# Fitting a nanobody to the DUF6924 protein of Deinococcus

A binder must offer something in exchange for the water it strips from a surface. Nonpolar groups need a close fit, while buried polar groups need new partners. The site considered here, on a DUF6924 domain-containing protein from Deinococcus, posed both problems, with aromatic and aliphatic side chains lying among amides and charges. All structures and binding effects described here were computed, and however reasonable they look, none was measured.

Target sequence (possibly one domain of the protein): MPFTLPEPDDLTSLLVRTDYSDNDSWQTALAAATAPVQLAEMPTPFVARFTIVEHADYDGLSIAALSAALHDSALNELFVVDKVSTTEEEHTLLVVHVDEADGGAIHSFRVSPEYAWAVQNNLCLANMDFQEFAVNVDRDGVYRGGSTPTSSDGA

Starting nanobody (VHH): QVQLVESGGGLVQAGGSLRLSCAASGRGFTVFGMAWFRQAPGKEREFVAAVLLLGETNYADSVKGRFTISRDNAKNTVFLQMNSLKPEDTAVYYCAAQVLDLGPGRSKFRLYWGQGTQVTVSS

Here is the predicted structure of the unmutated complex.
């Protein structure tokens, strides 16, 4: 039986926990994703805002299962703390999106926790589209603020 | 390139009110936060108020309860409603915007500044 996604709290995105192997690793990944980020002279830090989704039955859920639940919901995307998040040094989050306009096609990319706030804030308000982040991932599929990696870029 | 245009400054009597506005225009950027700073003659620029994309606000202690910041995300416009103005509020008020530049090359989080608008509060 597919699980049902809850409604997120106001101005938050869902963050689904899918790795239950180690609670300390989970807390570390969550803390990284929600850490306030101070930019330039702006005194108010930026932060990703999440409604946390935890249940024992969610351990090891695949992207396909998460996408099916997302497709059955009114939501366009969700964030995931999975085994990669909890076991890899960078603690990247998975971002999953269902494109209603493209027949419910499933898309995903990973975001470094340092930039989770940028992705969450903009997607939550539809201020940017999922694809605007997805096309700016690094070669390893991780969004780290977007960029061309080479100094030889033309003016 | 982002351009910030302030308006609404002027001369007002102590105890009066003014409303400042600032619009961010241009292409290839997304605004994450907007803020007002001010600089009086002979003083360093100081923070006044900020509002972030999700509506979080912050105010300098000297203006809390008198000033209100708000924004219209669709128009990339920030407003500062200034009530109960005092002579010590006299300054050039600068709009600032924290953006993500999306141009060619490495996307960068940048802070852009307006040219400023004069606010003068007479006693």
């Amino acid at each position: 039986m597919p699980f049902t996604l809850p409604e997120p709290d106001d101005l938050t995105s869902l963050l689904v926990r899918t790795d239950y192997s180690d609670n300390d690793s989970w807390q570390t990944a969550l803390a990284a994703a929600t850490a306030p980020v101070q930019l330039a002279e702006m005194p108010t830090p930026f932060v990703a805002r999440f409604t946390i989704v935890e249940h024992a039955d969610y351990d090891g859920l695949s992207i396909a299962a998460l996408s099916a639940a997302l497709h059955d919901s009114a939501l366009n995307e969700l964030f995931v703390v999975d085994k990669v998040s909890t076991t890899e040094e960078e603690h990247t989050l998975l971002v999953v999106h269902v494109d209603e306009a493209d027949g419910g096609a499933i898309h995903s990319f990973r975001v470094s926790p340092e930039y989770a706030w940028a992705v969450q804030n903009n997607l939550c308000l539809a201020n940017m589209d999922f694809q605007e982040f997805a096309v700016n991932v690094d070669r390893d599929g991780v969004y780290r603020g977007g960029s061309t990696p080479t100094s030889s870029d033309g003016a | 390139q982002v351009q910030l245009v302030e308006s609404g400054g002027g001369l007002v009597q102590a105890g009066g009110s003014l409303r400042l506005s600032c619009a961010a225009s241009g292409r290839g950027f997304t605004v994450f936060g907007m803020a007002w700073f001010r600089q009086a003659p002979g003083k360093e620029r100081e923070f006044v108020a900020a509002v972030l994309l999700l509506g979080e606000t912050n105010y300098a202690d000297s203006v809390k309860g008198r000033f209100t910041i708000s924004r219209d995300n669709a128009k990339n416009t920030v407003f500062l409603q200034m009530n109960s103005l005092k002579p010590e509020d006299t300054a050039v008020y600068y709009c600032a915007a924290q953006v993500l530049d999306l141009g060619p090359g490495r996307s960068k989080f940048r802070l852009y500044w307006g040219q400023g608008t004069q606010v003068t509060v007479s006693s």

Residues are numbered sequentially along each chain, without an antibody numbering scheme. Each round mutated the working design, the highest-ranked sequence up to that point, and was compared with it.

## Round 1: F109L

F109L, in the binder's CDR3 loop, brought a large predicted loss and was discarded. Phe109 had rested against the target's Leu39, Tyr115, Trp117, Ala118 and Gly145, where loops meet a helix. Leucine reached only Leu39 and Trp117. Both side chains are hydrophobic, so the loss probably reflected shape: a broad, flat ring can cover surface that a shorter, branched chain leaves bare.

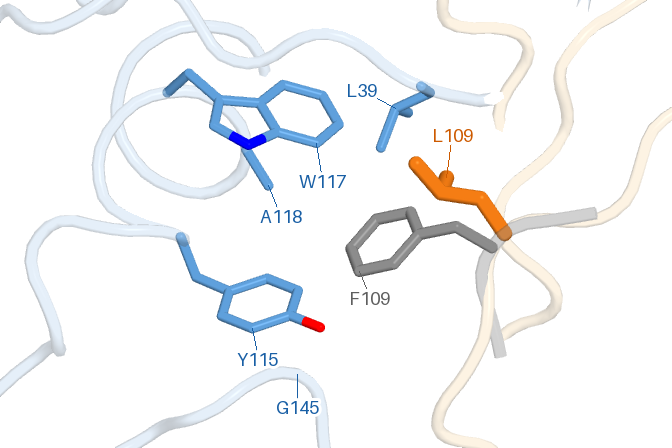
F109L beside the target's Leu39, Tyr115, Trp117, Ala118 and Gly145, with the old side chain gray, the new one orange and target residues blue. Only one of the repeated predictions is pictured each time, with dashes for its possible hydrogen bonds; the description keeps to bonds found in a majority of the models.

## Round 2: F109M

With F109M, the binder scored below the working design, so Phe109 stayed. Methionine is long and flexible, but it held on to only the target's Trp117. This again suggested a need for the ring, although the contacts did not explain why methionine cost less than leucine.

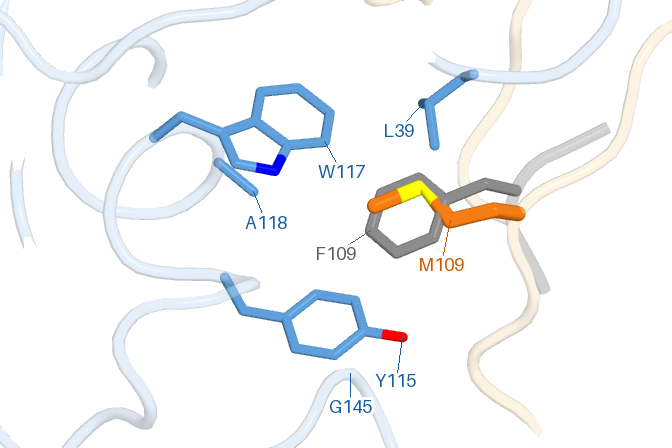
F109M with the target's Leu39, Tyr115, Trp117, Ala118 and Gly145.

## Round 3: L100Y/R106P/L111M

The CDR3 combination L100Y/R106P/L111M ranked higher and became the working design. Leu100 had only grazed the target's Tyr143 and Gly145, whereas Tyr100 packed against Met128 and Tyr143 and hydrogen-bonded to the latter. Pro106 nearly gave up the arginine's contact with target Ser147, and Met111 lay on the target's Glu41 and Met42 instead of Ala40 and Glu41.

Tyrosine, which pairs a packing surface with a hydroxyl group, was a plausible contributor, but no variant separated the three mutations.

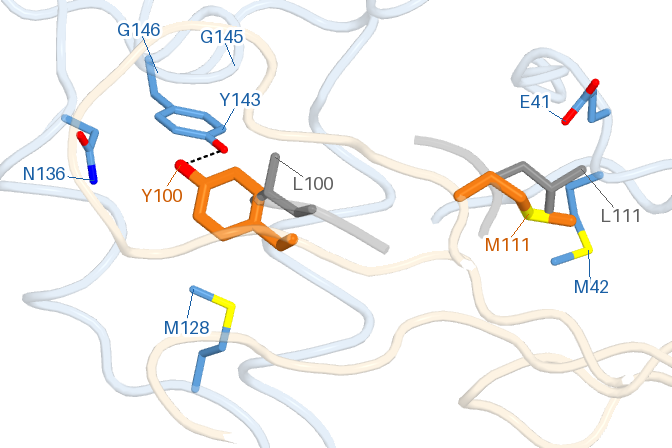
L100Y and L111M among the target's Glu41, Met42, Met128 and Tyr143.

## Round 4: F32R/L53R/P106S

F32R/L53R/P106S made the nanobody far less likely to bind, by the model, and was dropped. Phe32 in CDR1 had packed on the target's Phe46, Trp117, Ala118 and Asn122, and Leu53 in CDR2 on Asn121, Asn122, Leu125 and Asn127.

The mutant docked differently. Arg32 formed salt bridges with target Glu7 and Asp10, Arg53 also paired with Asp10, and Ser106 had no lasting contact. The new charges apparently suited an acidic patch better than the original site, but those salt bridges did not make up for the abandoned interface.

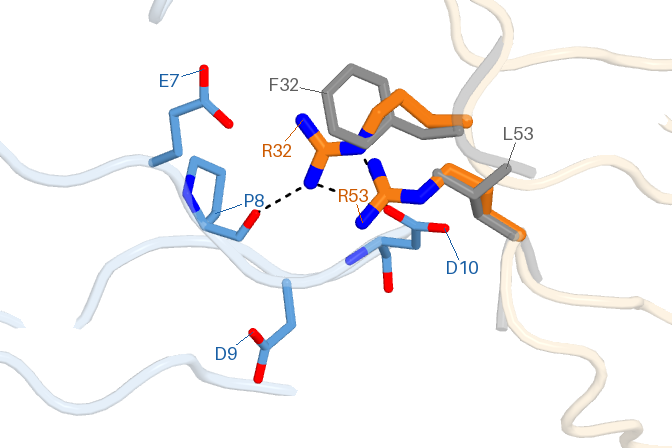
F32R and L53R near the target's Glu7, Pro8, Asp9 and Asp10, with the old binder laid onto the new pose.

## Round 5: Q98L

Q98L left the ranking about level, and Gln98 was retained in CDR3. Both side chains touched the target's Leu39 and Phe46. Leucine might seem the natural partner for these, but the binder's Phe32 lost Phe46 while gaining Met128, and its Phe109 lost Ala118. Any benefit may have been offset by this rearrangement.

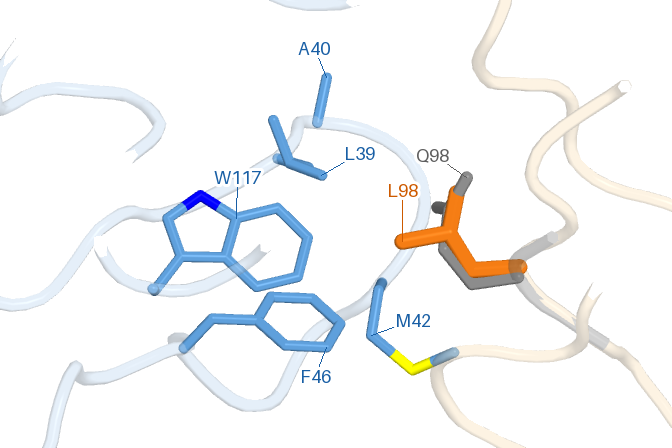
Q98L beside the target's Leu39, Phe46 and Trp117.

## Round 6: L52N

The CDR2 mutation L52N scored far below the working design and was set aside. Leu52 had covered the target's Met42, Thr44 and Phe46. Asparagine missed Met42, and binder Gln98 lost Phe46, although binder Asn58 gained a hydrogen bond to the target's Pro43 backbone. Because leucine and asparagine are similar in size, polarity was the likely problem: an amide is costly to bury against a greasy loop.

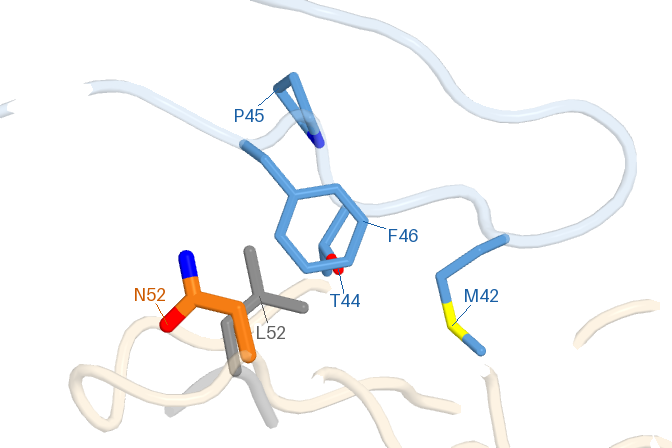
L52N against the target's Met42, Thr44, Pro45 and Phe46.

## Round 7: N58T

N58T produced no clear predicted change and was not adopted. At this CDR2 position, threonine kept the asparagine's packing on target Thr44 and added a hydrogen bond to it. Such a bond may simply replace one made with water, leaving little net benefit.

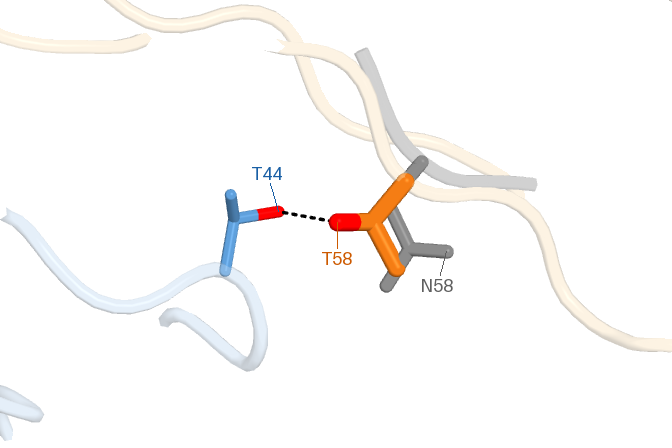
N58T next to the target's Thr44.

## Round 8: T30G

After T30G, in CDR1, the binder was about as likely to bind as before, by the model, and Thr30 remained. Threonine had packed on target Met128, while glycine only brushed Asn127 and Met128. The binder's Val31 gained a backbone-mediated hydrogen bond with Asn127, and its Leu102 reached Glu132. Either threonine had contributed little, or these adjustments compensated for its removal.

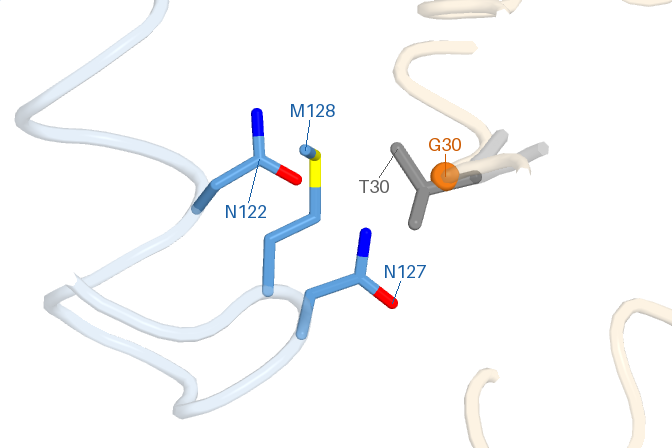
T30G near the target's Asn122, Asn127 and Met128.

## Round 9: S107I

S107I scored roughly even with the working design and was not kept. Ser107 in CDR3 had hydrogen-bonded to target Gly146 through the backbone in the starting design, but by now it had no persistent contact. Isoleucine found none either, and extra hydrophobic surface offers little without a partner.

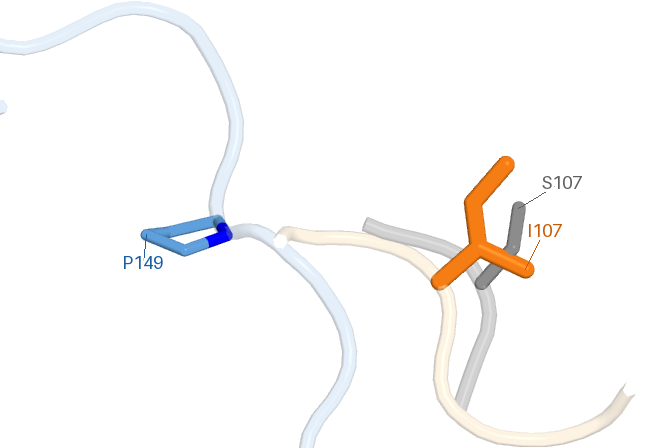
S107I with the target's Pro149.

## Round 10: A35I

A predicted loss followed A35I, at the end of CDR1, so alanine stayed. Both residues touched target Met42. With isoleucine present, the binder's Gln98 moved from Phe46 to Met42, and its Met111 lost Met42. The larger, branched side chain seemed to crowd a space that its neighbours already filled.

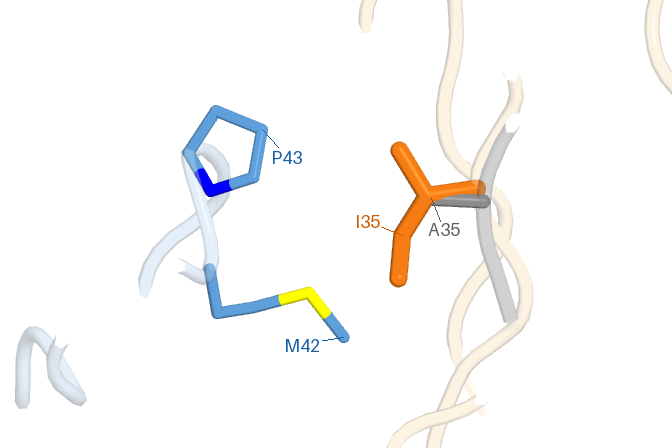
A35I against the target's Met42 and Pro43.

## Round 11: Q98R

Q98R ranked lower and was rejected. Arginine preserved the glutamine's contacts with target Leu39 and Phe46 and added a hydrogen bond to the Ala40 backbone. Since both glutamine and leucine had been tolerated, the likely cost was a bulky, charged group in nonpolar surroundings without a salt bridge.

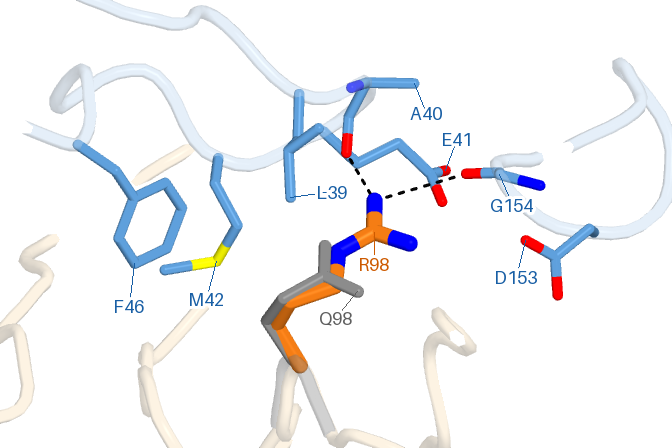
Q98R among the target's Leu39, Ala40, Glu41, Met42 and Phe46.

## Round 12: T30R

T30R gave a predicted gain and entered the working design. Arg30 packed on target Met128, as threonine had, but also hydrogen-bonded to the Asn127 backbone and formed a salt bridge with Glu132. Binder Val31 made its bond with Asn127, and binder Phe32 traded Ala118 and Asn122 for Leu39.

The Val31 bond had also appeared with glycine at position 30, without benefit, which pointed to the arginine's own contacts. Unlike Arg98, it had an opposite charge to pair with.

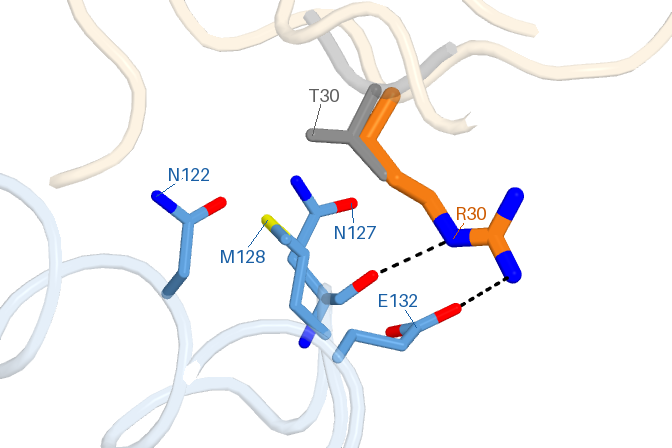
T30R with the target's Asn127, Met128 and Glu132.

## Round 13: L52K/L54E/E56A

L52K/L54E/E56A, all in CDR2, ranked far lower and went no further. The pose shifted. Lys52 kept target Phe46 and hydrogen-bonded to the Pro45 backbone, but lost Thr44. Leu54 had packed on the target's Arg49, Asn121 and Leu125, whereas Glu54 touched only Leu125. Ala56 could not maintain the salt bridge from binder Glu56 to Arg49. Charging two hydrophobic positions and removing an ion pair could each have hurt, and their shares remained unknown.

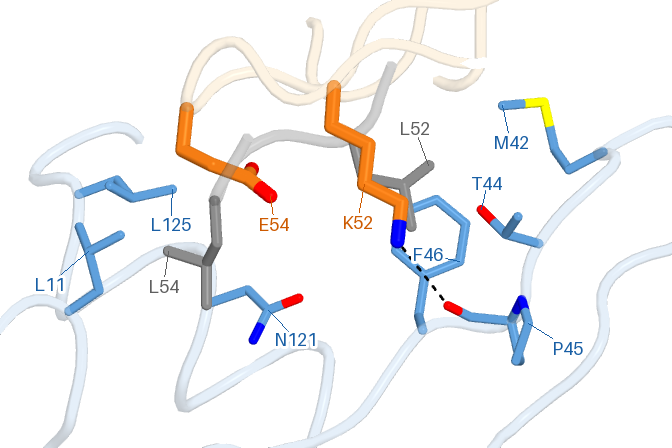
L54E and L52K near the target's Thr44, Pro45, Phe46, Asn121 and Leu125.

## Round 14: R30G/V31I/L54R

R30G/V31I/L54R led to a large predicted loss and was abandoned. The model could not place this binder reliably, so its new contacts could not be interpreted. Glycine removed the side chain that had paired with target Glu132, and isoleucine enlarged the residue bonded to Asn127. Arginine at 54 would have brought a positive charge toward target Arg49, a possible source of repulsion.

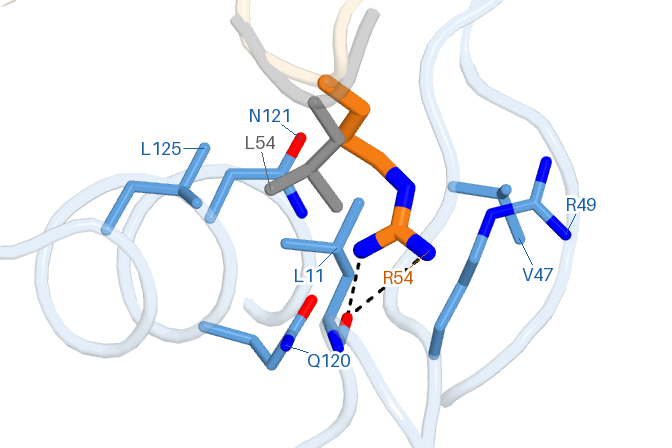
L54R with the target's Arg49, Asn121 and Leu125.

## Round 15: R30T/Q98F/M111V

By the model, R30T/Q98F/M111V was much less likely to bind, and the working design stood. Thr30 kept target Met128 but lost the bonds to Asn127 and Glu132. Phe98 lay on the target's Glu41 and Met42, where glutamine had touched Leu39 and Met42, and the shorter Val111 scarcely reached Glu41. Undoing the favorable T30R presumably explained part of the loss, and poorer CDR3 packing may have added to it.

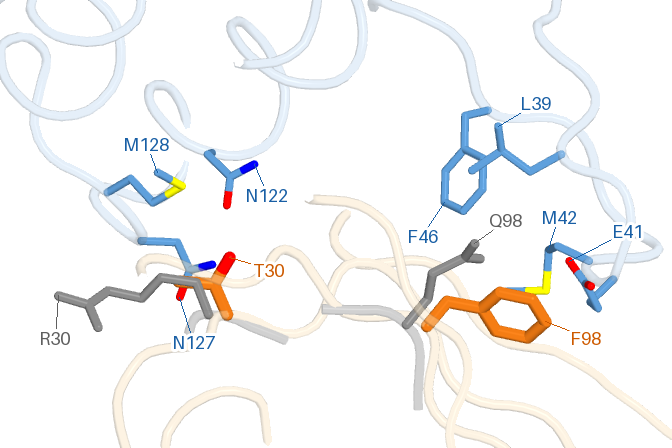
Q98F and R30T with the target's Leu39, Glu41, Met42, Asn127 and Met128.

## Round 16: F32L

F32L scored above the working design and was carried forward. Leucine kept the phenylalanine's contacts with target Phe46 and Trp117 but released Leu39, which the binder's Phe109 now touched. Binder Leu52 regained Met42, and Arg30 packed on Asn127. The smaller hydrophobic side chain may have let its neighbours settle more closely. The same substitution had been costly at position 109, so its value depended on the surroundings.

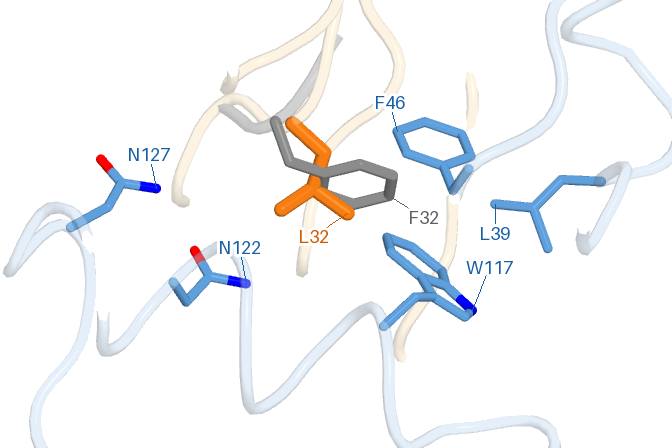
F32L beside the target's Leu39, Phe46 and Trp117.

## Round 17: V31F/L54F/Y100S

V31F/L54F/Y100S scored far below the working design and was not taken up. Phe31 lost the valine's hydrogen bond with target Asn127. Phe54 kept the leucine's partners and added the target's Leu11, Gln120 and Cys124. Ser100 merely grazed Met128, giving up the tyrosine's packing on Phe133 and Tyr143 and its hydrogen bond. The losses at 31 and 100 probably outweighed anything gained at 54, though Phe54 was never tested alone.

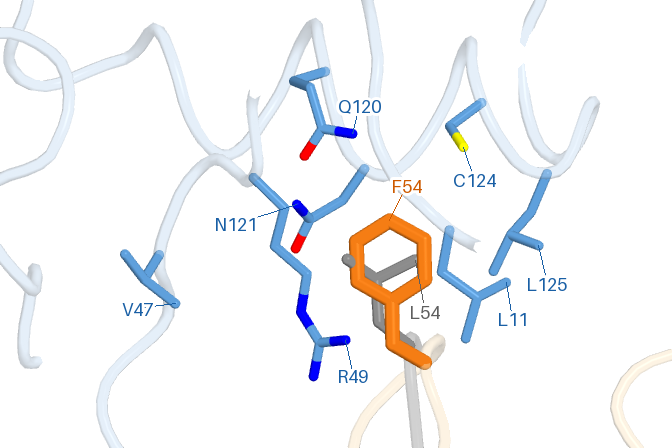
L54F among the target's Leu11, Arg49, Gln120, Asn121, Cys124 and Leu125.

## The final design

The design from round 16 was the best overall, combining T30R/F32L/L100Y/R106P/L111M. It ranked far higher than the starting nanobody, and its interface was predicted with confidence.

Final sequence: QVQLVESGGGLVQAGGSLRLSCAASGRGFRVLGMAWFRQAPGKEREFVAAVLLLGETNYADSVKGRFTISRDNAKNTVFLQMNSLKPEDTAVYYCAAQVYDLGPGPSKFRMYWGQGTQVTVSS

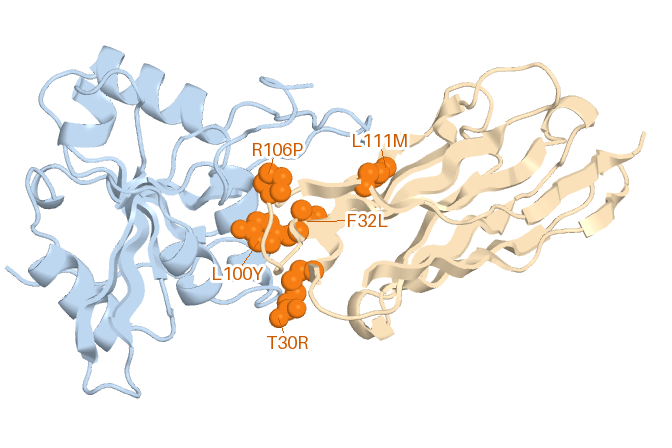
The final complex, with the target pale blue, the binder pale orange and the side chains that differ from the start as orange spheres.

## What this target wants from a binder

The predictions favored a closely fitted hydrophobic core. On the binder, this meant an aromatic Phe109 against target Tyr115 and Trp117, the smaller Leu32 against Phe46 and Trp117, nonpolar Leu52 on the Met42 to Phe46 loop, and a compact Ala35 beside Met42. The binder's Leu53 and Leu54 covered target Asn121 and Leu125, and Tyr100 met Met128, Phe133 and Tyr143, although these three positions were changed only in combinations.

Charges were favored where they had partners, most clearly binder Arg30 with target Glu132. Binder Glu56 also paired with Arg49, but was never tested alone. Binder positions 58 and 107 tolerated the substitutions tried, and position 98 accepted either glutamine or leucine.

The model argued against losing the ring at 109, placing a polar group at 52, adding bulk at 35 or putting arginine at 98. Every combination that introduced charge at 32, 52, 53 or 54 also ranked far lower. Extra hydrogen bonds were no guarantee of a predicted gain, and the favored designs added them while keeping the core packed.